Researcher: The target is the Rab GTPase-activating protein tbc-8 from Caenorhabditis elegans: INTKEVRRMAWPYLLGLFEWNESPESRLEQFTSQYWQDIEEWRVLEAEVRRRDEEAFRAARARKAASPVREESCDVFEDPNEPTCSQHYDRENLITLFRANLHRIDKDVERCDRNLMFFSNKDNLESLRRVMYTYVRRNLEEGYTQGMCDLLAPLLVTFEDEALTLECFSLLMLRQRGKFPQRPGMSKCLLNLRSLIQVVDPQIYALISDIDYAQALSFAFRWFLLDFKRELSYECTYKVWEVIWAAQ

The starting binder is a nanobody: EVQLVESGGRLVRTGGSLRLSCAASGFTLDYYAMGWFRQAPGKEREVVAAISRSGDSTWHADFVKGRFTISRDNAKNTVYLQMNSLKPEDTAVYYCATDLSGFYEVTSPSEFDYWGQGTQVTVSS

Folding the sequences together gives this model.
Amino acid sequence: INTKEVRRMAWPYLLGLFEWNESPESRLEQFTSQYWQDIEEWRVLEAEVRRRDEEAFRAARARKAASPVREESCDVFEDPNEPTCSQHYDRENLITLFRANLHRIDKDVERCDRNLMFFSNKDNLESLRRVMYTYVRRNLEEGYTQGMCDLLAPLLVTFEDEALTLECFSLLMLRQRGKFPQRPGMSKCLLNLRSLIQVVDPQIYALISDIDYAQALSFAFRWFLLDFKRELSYECTYKVWEVIWAAQ
Amino acid sequence: EVQLVESGGRLVRTGGSLRLSCAASGFTLDYYAMGWFRQAPGKEREVVAAISRSGDSTWHADFVKGRFTISRDNAKNTVYLQMNSLKPEDTAVYYCATDLSGFYEVTSPSEFDYWGQGTQVTVSS
């Protein structure tokens, strides 16, 4: 039995997409249909993003270089009382938000796991990009956070099915949501690590006990944010993820 | 690994023509604007031409306008610089570069993340 085939069957249940007594065939068809409908919708938005990138290119080249670029290009001076566009410009806000997210995604996709043979194939990088675009389009309030591609990539490698990957990734992101900076989940992980260090290695604990735990354990932030993905091979990552998901 | 590799630089006579190529590997050019830069001995690196991601918009510095043409072939992941009516002052090392941030508004050399190794163009009288 192919281990990858076993994972394709088991992971949707471990992540909670399907109930253990569920026969998922009609839901898989619905996911695929909805996925491609979502792609058709955001391709229209992407075309507008491309048009705006083109206009920005032209505008930058039309301006004379008078002085070094100043902070005015940085929106740090956004006026809190600046009149927002009326509600009849909701599409403009959507395009602006989507544009910012697409630029971040494009950058991370080009760098994601390029040492893995699966991603040496350009078509697989484009699959990764499409799934990430679709996720972010569904979740614009959350938006793209650096590292999301690291969590998405192992799912795509395993499933090789964009729609199933998206649905499973969406559930994975719900589990990860508590670890974002505005949520207490990361603090709990770091405090639990400190308590574990106290038990396992009192000498190391003594060295860090006088320091703020977030500073002392900052090296472990990425471990918990990405569930060790950048610390392990894909095979080890799969085993760790399966343990984490099963313990829920 | 992201790489840009220039080729096509050589010795050519005044009035001659030359085509430079910049092949990208490790990323897809389709999503990024590209630029050609040059650096003559003892001078600062300067922008020669730039092209939008689609290729629909191009920009050329005044000192090469009418003589040089930037183009791209996204299917081949390659950017070109066609140089005609070459002059001795065009002698320089030519570099291609990209800004992976996705912003098209700045062409200063300090704003570009990835650079090729360069190809030497020499124009003799």

How does it sit on the target?

Modeller: It has no reliable placement. Every structure and binding effect here is computed, not measured. Numbering runs sequentially along each chain, without an antibody scheme. Substitutions are always in the binder, and each candidate is built on and compared with the best design so far, the reference.

Researcher: My colleague expects poorer binding from F27D, T28N and Y31E in the CDR1 loop, with S52Y and W59E in CDR2. Is that so?

Modeller: Yes, predicted binding is poorer, so the start remains the reference. Neither design settles into a clear pose, so contacts cannot explain why.

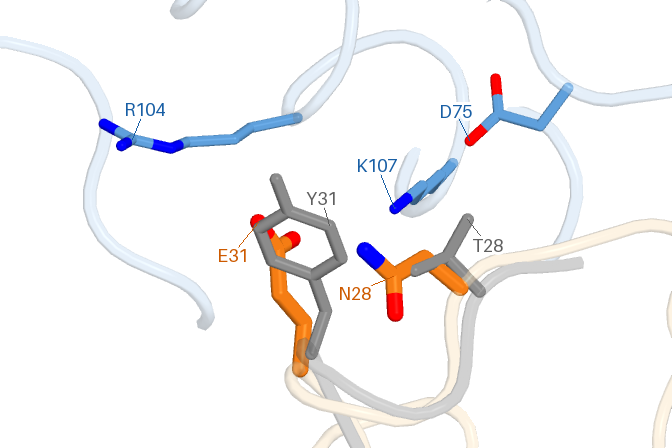
Y31E and T28N near target D75, R104 and K107, with the old binder overlaid on the new pose, old side chains gray, new ones orange and target residues blue. The close-ups each come from a single predicted structure, whose polar contacts are dashed; the text follows the consensus of the predictions, so the two can differ.

Researcher: Any predicted benefit from Y31F and A33M in CDR1, with I51Q, D56Y and T58R in CDR2?

Modeller: None. The set is probably a liability in the model and is dropped. Its placement is too uncertain to suggest a cause.

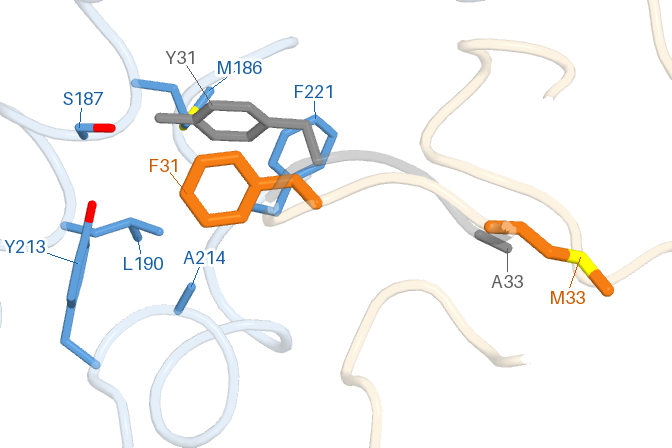
Y31F and A33M near target M186, Y213 and F221, with the old binder overlaid on the new pose.

Researcher: True or false: L100F, F103Y, V106L, T107D and S108T, all in CDR3, would outperform the reference.

Modeller: True, predicted binding improves, and this becomes the reference. A defined pose appears: binder F100 lies against target K107 and E110, while binder D107 forms a salt bridge with target R61 and touches K64. Binder L106 grazes target R61, and binder Y103 and T108 have no consistent partner. An aromatic ring against long side chains and an acid beside basic ones plausibly help, though neither is tested alone.

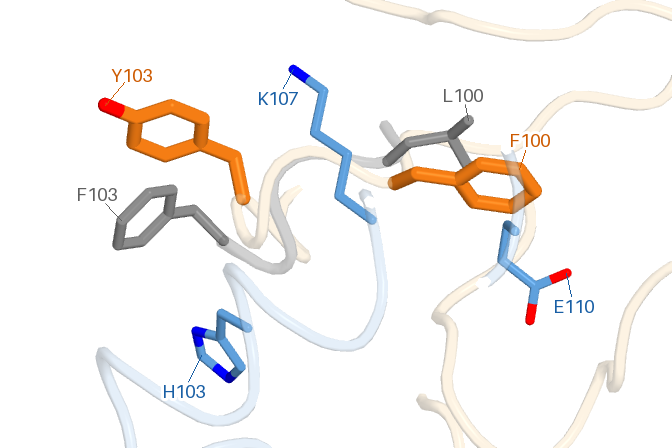
L100F and F103Y with target H103, K107 and E110.

Researcher: Binder T98 in CDR3 makes no lasting target contact. Would T98R disrupt binding?

Modeller: Yes, predicted binding suffers, so threonine stays. The pose becomes uncertain, perhaps because a long, charged side chain at the base of CDR3 disturbs the loop's shape.

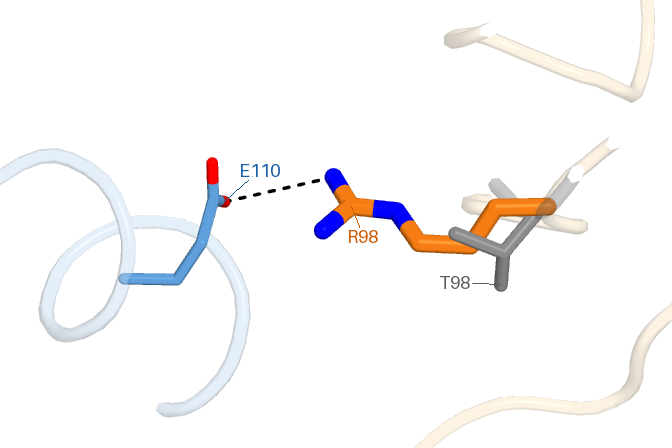
T98R with target E110.

Researcher: Consider F27D in CDR1, with Y104D and L106E in CDR3. F27 touches target E110, Y104 rests on target D53, A56 and F57, and L106 grazes target R61. Is binding poorer, as my colleague suspects?

Modeller: Yes, it is predicted to be poorer, and the reference stands. No clear pose remains. Trading three largely nonpolar side chains for short acids may cost packing, but their effects cannot be separated.

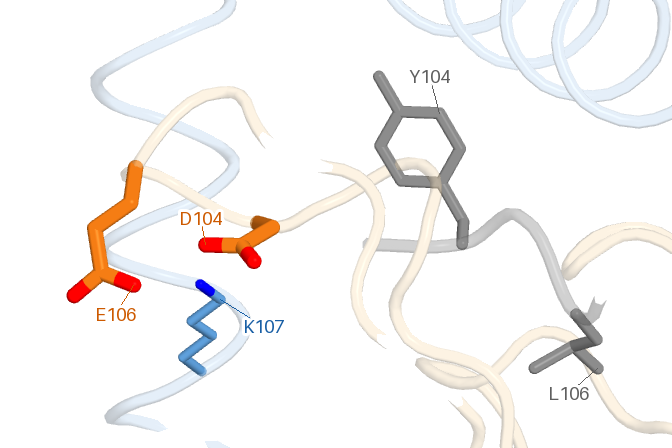
Y104D and L106E near target K107, with the old binder overlaid on the new pose.

Researcher: Any benefit from Y31W in CDR1, with G102Y and D107Y in CDR3? Y31 hydrogen-bonds to target E126 and touches R129, G102 brushes target H103, and D107 meets target R61 and K64.

Modeller: None. The set is a large predicted liability and is discarded. The binder loses its defined placement. Removing the acid beside two basic target residues could contribute.

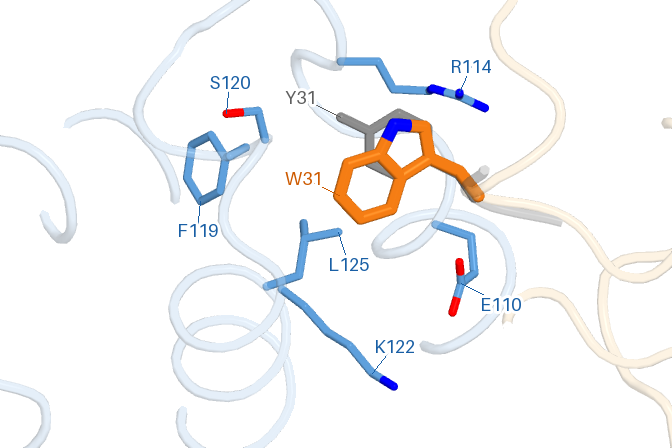
Y31W near target E110, R114 and K122, with the old binder overlaid on the new pose.

Researcher: Take R53W in CDR2, with G102Y and Y104E. Binder R53 lies against the like-charged target R50, G102 brushes target H103, and Y104 covers target D53, A56 and F57. True or false: this candidate would beat the reference.

Modeller: False, it is predicted to underperform by a wide margin and is not kept. Without a dependable pose, the contacts offer no explanation.

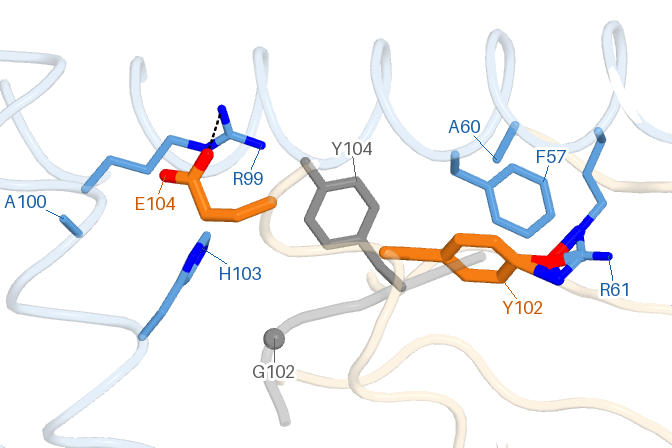
Y104E and G102Y near target F57, R99 and H103, with the old binder overlaid on the new pose.

Researcher: Would just Y31W and R53W disrupt binding? They replace the tyrosine on target E126 and R129 and the arginine beside target R50.

Modeller: No, predicted binding looks about the same, so the reference is unchanged. Binder W31 keeps a hydrogen bond to target E126 and lies against R50 and R129. Binder W53 rests on target R50 and hydrogen-bonds to its backbone. Elsewhere, contacts appear with target R114, H103 and A56, while binder Y104 leaves target D53. The tryptophans seem tolerated together, with gains and losses perhaps cancelling.

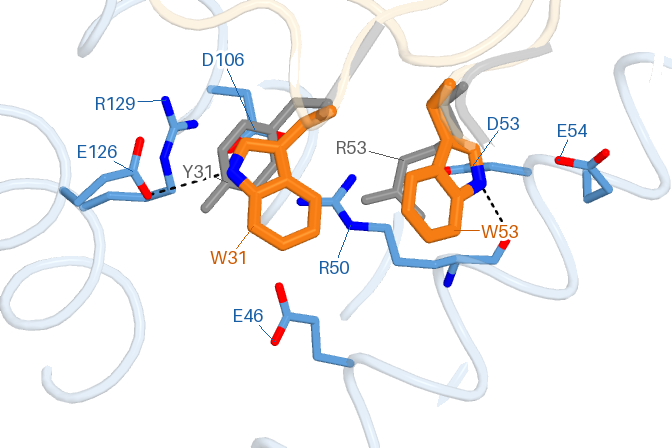
Y31W and R53W with target R50, E126 and R129.

Researcher: My colleague expects weaker binding from T28R in CDR1, with R53W and Y103G. T28 touches target K122, R53 adjoins target R50, and Y103 has no regular partner. What is your opinion?

Modeller: Predicted binding is instead far stronger, making this the reference. Binder R28 forms a salt bridge with target E126. Binder W53 lies on target R50, hydrogen-bonding to its backbone and to target E54. Gaining a charge pair and removing a repulsion plausibly help. Binder G103 has no steady contact but may let CDR3 bend more easily. The credit belongs to the set.

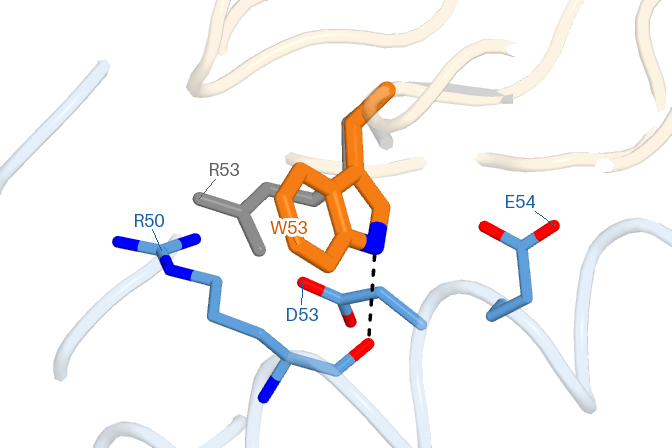
R53W with target R50, D53 and E54.

Researcher: Any benefit from Y31W, G102Y and E111A? Y31 now touches target R50, E126 and R129, G102 skims target H103, and E111 in CDR3 has no stable target contact.

Modeller: None. Predicted binding is far worse, and the reference holds. The pose is unresolved. Two enlarged side chains might be hard to fit together, but that is conjecture.

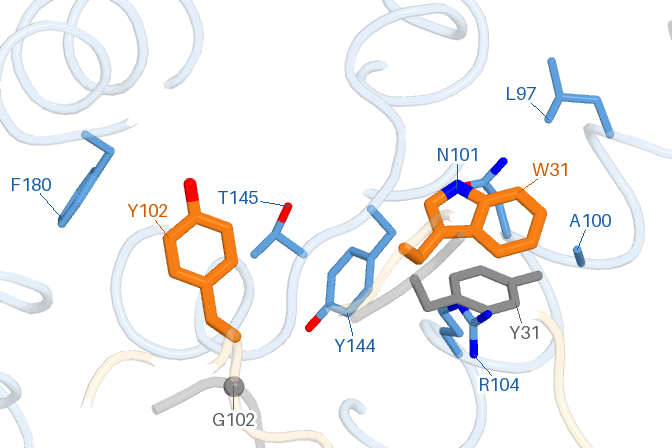
Y31W and G102Y near target R104, Y144 and F180, with the old binder overlaid on the new pose.

Researcher: True or false: Y31W, G102Y and D107Y would outperform this newer reference. Y31 and G102 sit as just described, and D107 now forms a salt bridge with target K64.

Modeller: False, the computed result is again far worse, with no trustworthy pose, and the set is dropped. Losing the salt bridge may matter, although the previous candidate also fares badly with D107 intact.

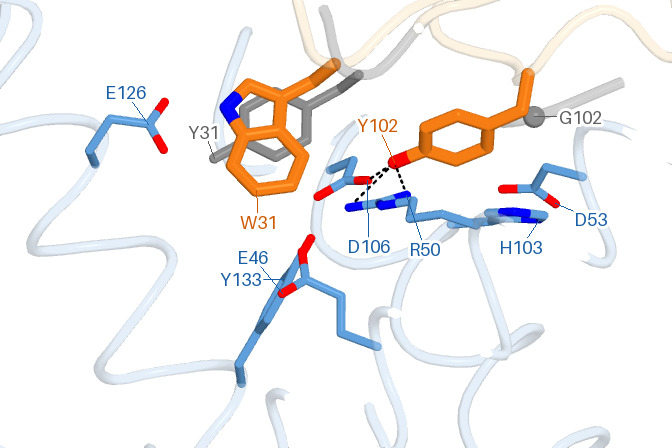
Y31W and G102Y with target R50, H103, D106 and E126.

Researcher: Would F100E with D107Y disrupt binding? F100 lies against target K107 and E110, and D107 pairs with target K64.

Modeller: Yes, predicted binding is severely disrupted, so neither is kept. No clear placement survives. The pair removes both a packing ring and a salt bridge, and may put an acid near target E110. Any of these could hurt.

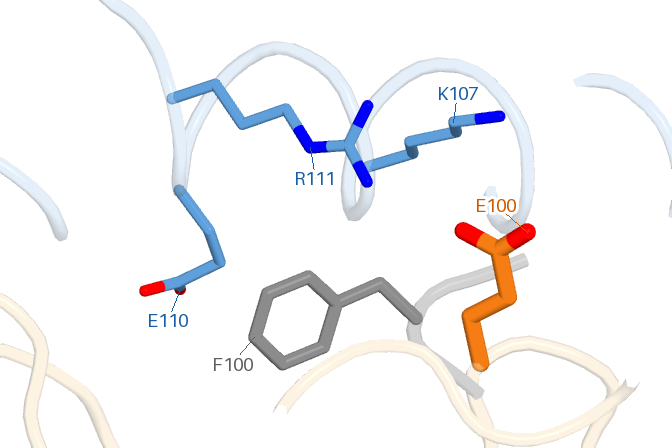
F100E with target K107, E110 and R111.

Researcher: Consider G102Y, Y104E and L106F. G102 skims target H103, Y104 covers target D53, A56 and F57, and L106 just reaches target F57 and R61. Does my colleague's expectation of poorer binding hold?

Modeller: No, predicted binding is stronger, and this becomes the reference. Binder Y102 sits against target D53 and H103 and hydrogen-bonds to D106. Binder E104 touches target A56 and forms a salt bridge with R99. Binder F106 spreads over target F57, A60, R61 and K64. Target E110 trades packing with binder F100 for Y114, and binder E105 loses its salt bridge to target R63.

G102Y and Y104E also occur together in an earlier, much poorer candidate lacking T28R, Y103G and L106F, so their value seems to depend on context. Perhaps the neighbouring glycine or the larger F106 helps seat the loop.

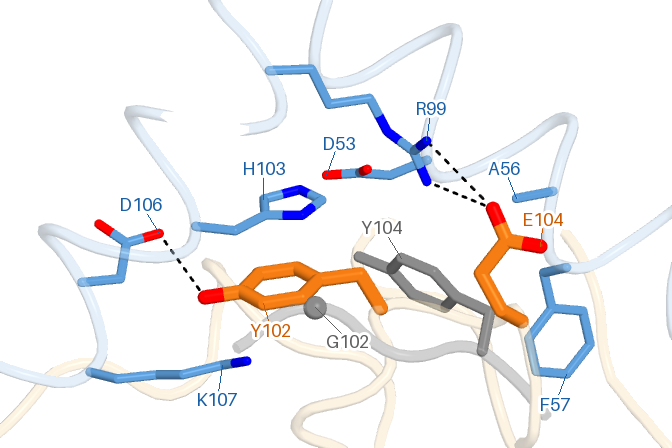
Y104E and G102Y with target D53, A56, R99, H103 and D106.

Researcher: Any benefit from I51N in CDR2, with Y102L and E104Y? I51 grazes target F57, Y102 engages target D53, H103 and D106, and E104 meets target A56 and R99.

Modeller: None. The set is a predicted liability and is left out. The pose shifts, and binder Y104 takes over the former contacts of Y102, leaving L102 without a steady partner. N51 still only grazes target F57. Some packing is gained elsewhere, but binder V2, F27 and Y31 lose theirs against target R114, E110 and E126, respectively. Moving the tyrosine apparently fills the same site at the cost of the salt bridge to target R99.

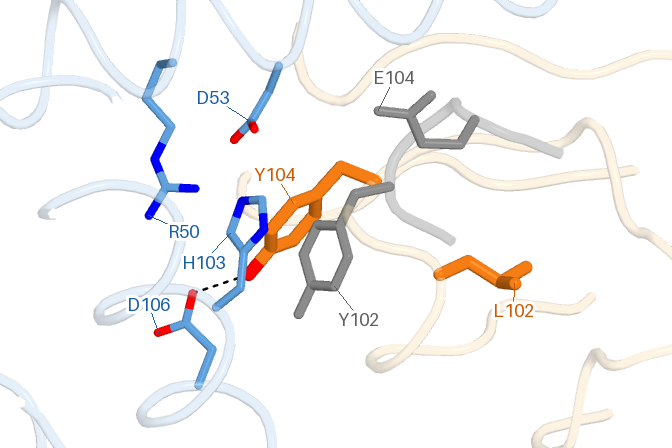
E104Y and Y102L near target D53, H103 and D106, with the old binder overlaid on the new pose.

Researcher: Which design is best overall?

Modeller: The one carrying T28R, R53W, L100F, G102Y, F103G, Y104E, V106F, T107D and S108T relative to the start. It has a confidently modelled interface and far better predicted binding than the starting design: EVQLVESGGRLVRTGGSLRLSCAASGFRLDYYAMGWFRQAPGKEREVVAAISWSGDSTWHADFVKGRFTISRDNAKNTVYLQMNSLKPEDTAVYYCATDFSYGEEFDTPSEFDYWGQGTQVTVSS

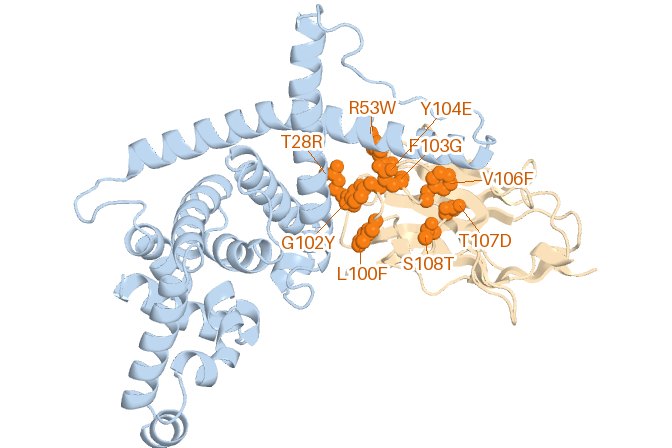
The whole final complex, with the target pale blue, the binder pale orange and side chains that differ from the start as orange spheres.

Researcher: What does this target want from a binder?

Modeller: The predictions favor aromatic packing and matched charges across a mostly helical, highly charged surface. The rings include binder W53 on target R50, F100 on target K107, Y102 by target H103 and D106, and W59 and F106 around target F57 and R61. The charges pair binder R28, E104, D107 and D113 with target E126, R99, K64 and R111, respectively. Binder Y31 and Y32 add hydrogen bonds to target E126 and E110, as the CDR2 serines do to target E54.

They also favor keeping glycine at binder position 103 alongside Y102, E104 and F106. They disfavor arginine at 98 and the sets containing F27D, F100E, D107Y, or Y31W together with G102Y. Only T98R is tested alone, so the other preferences apply to combinations.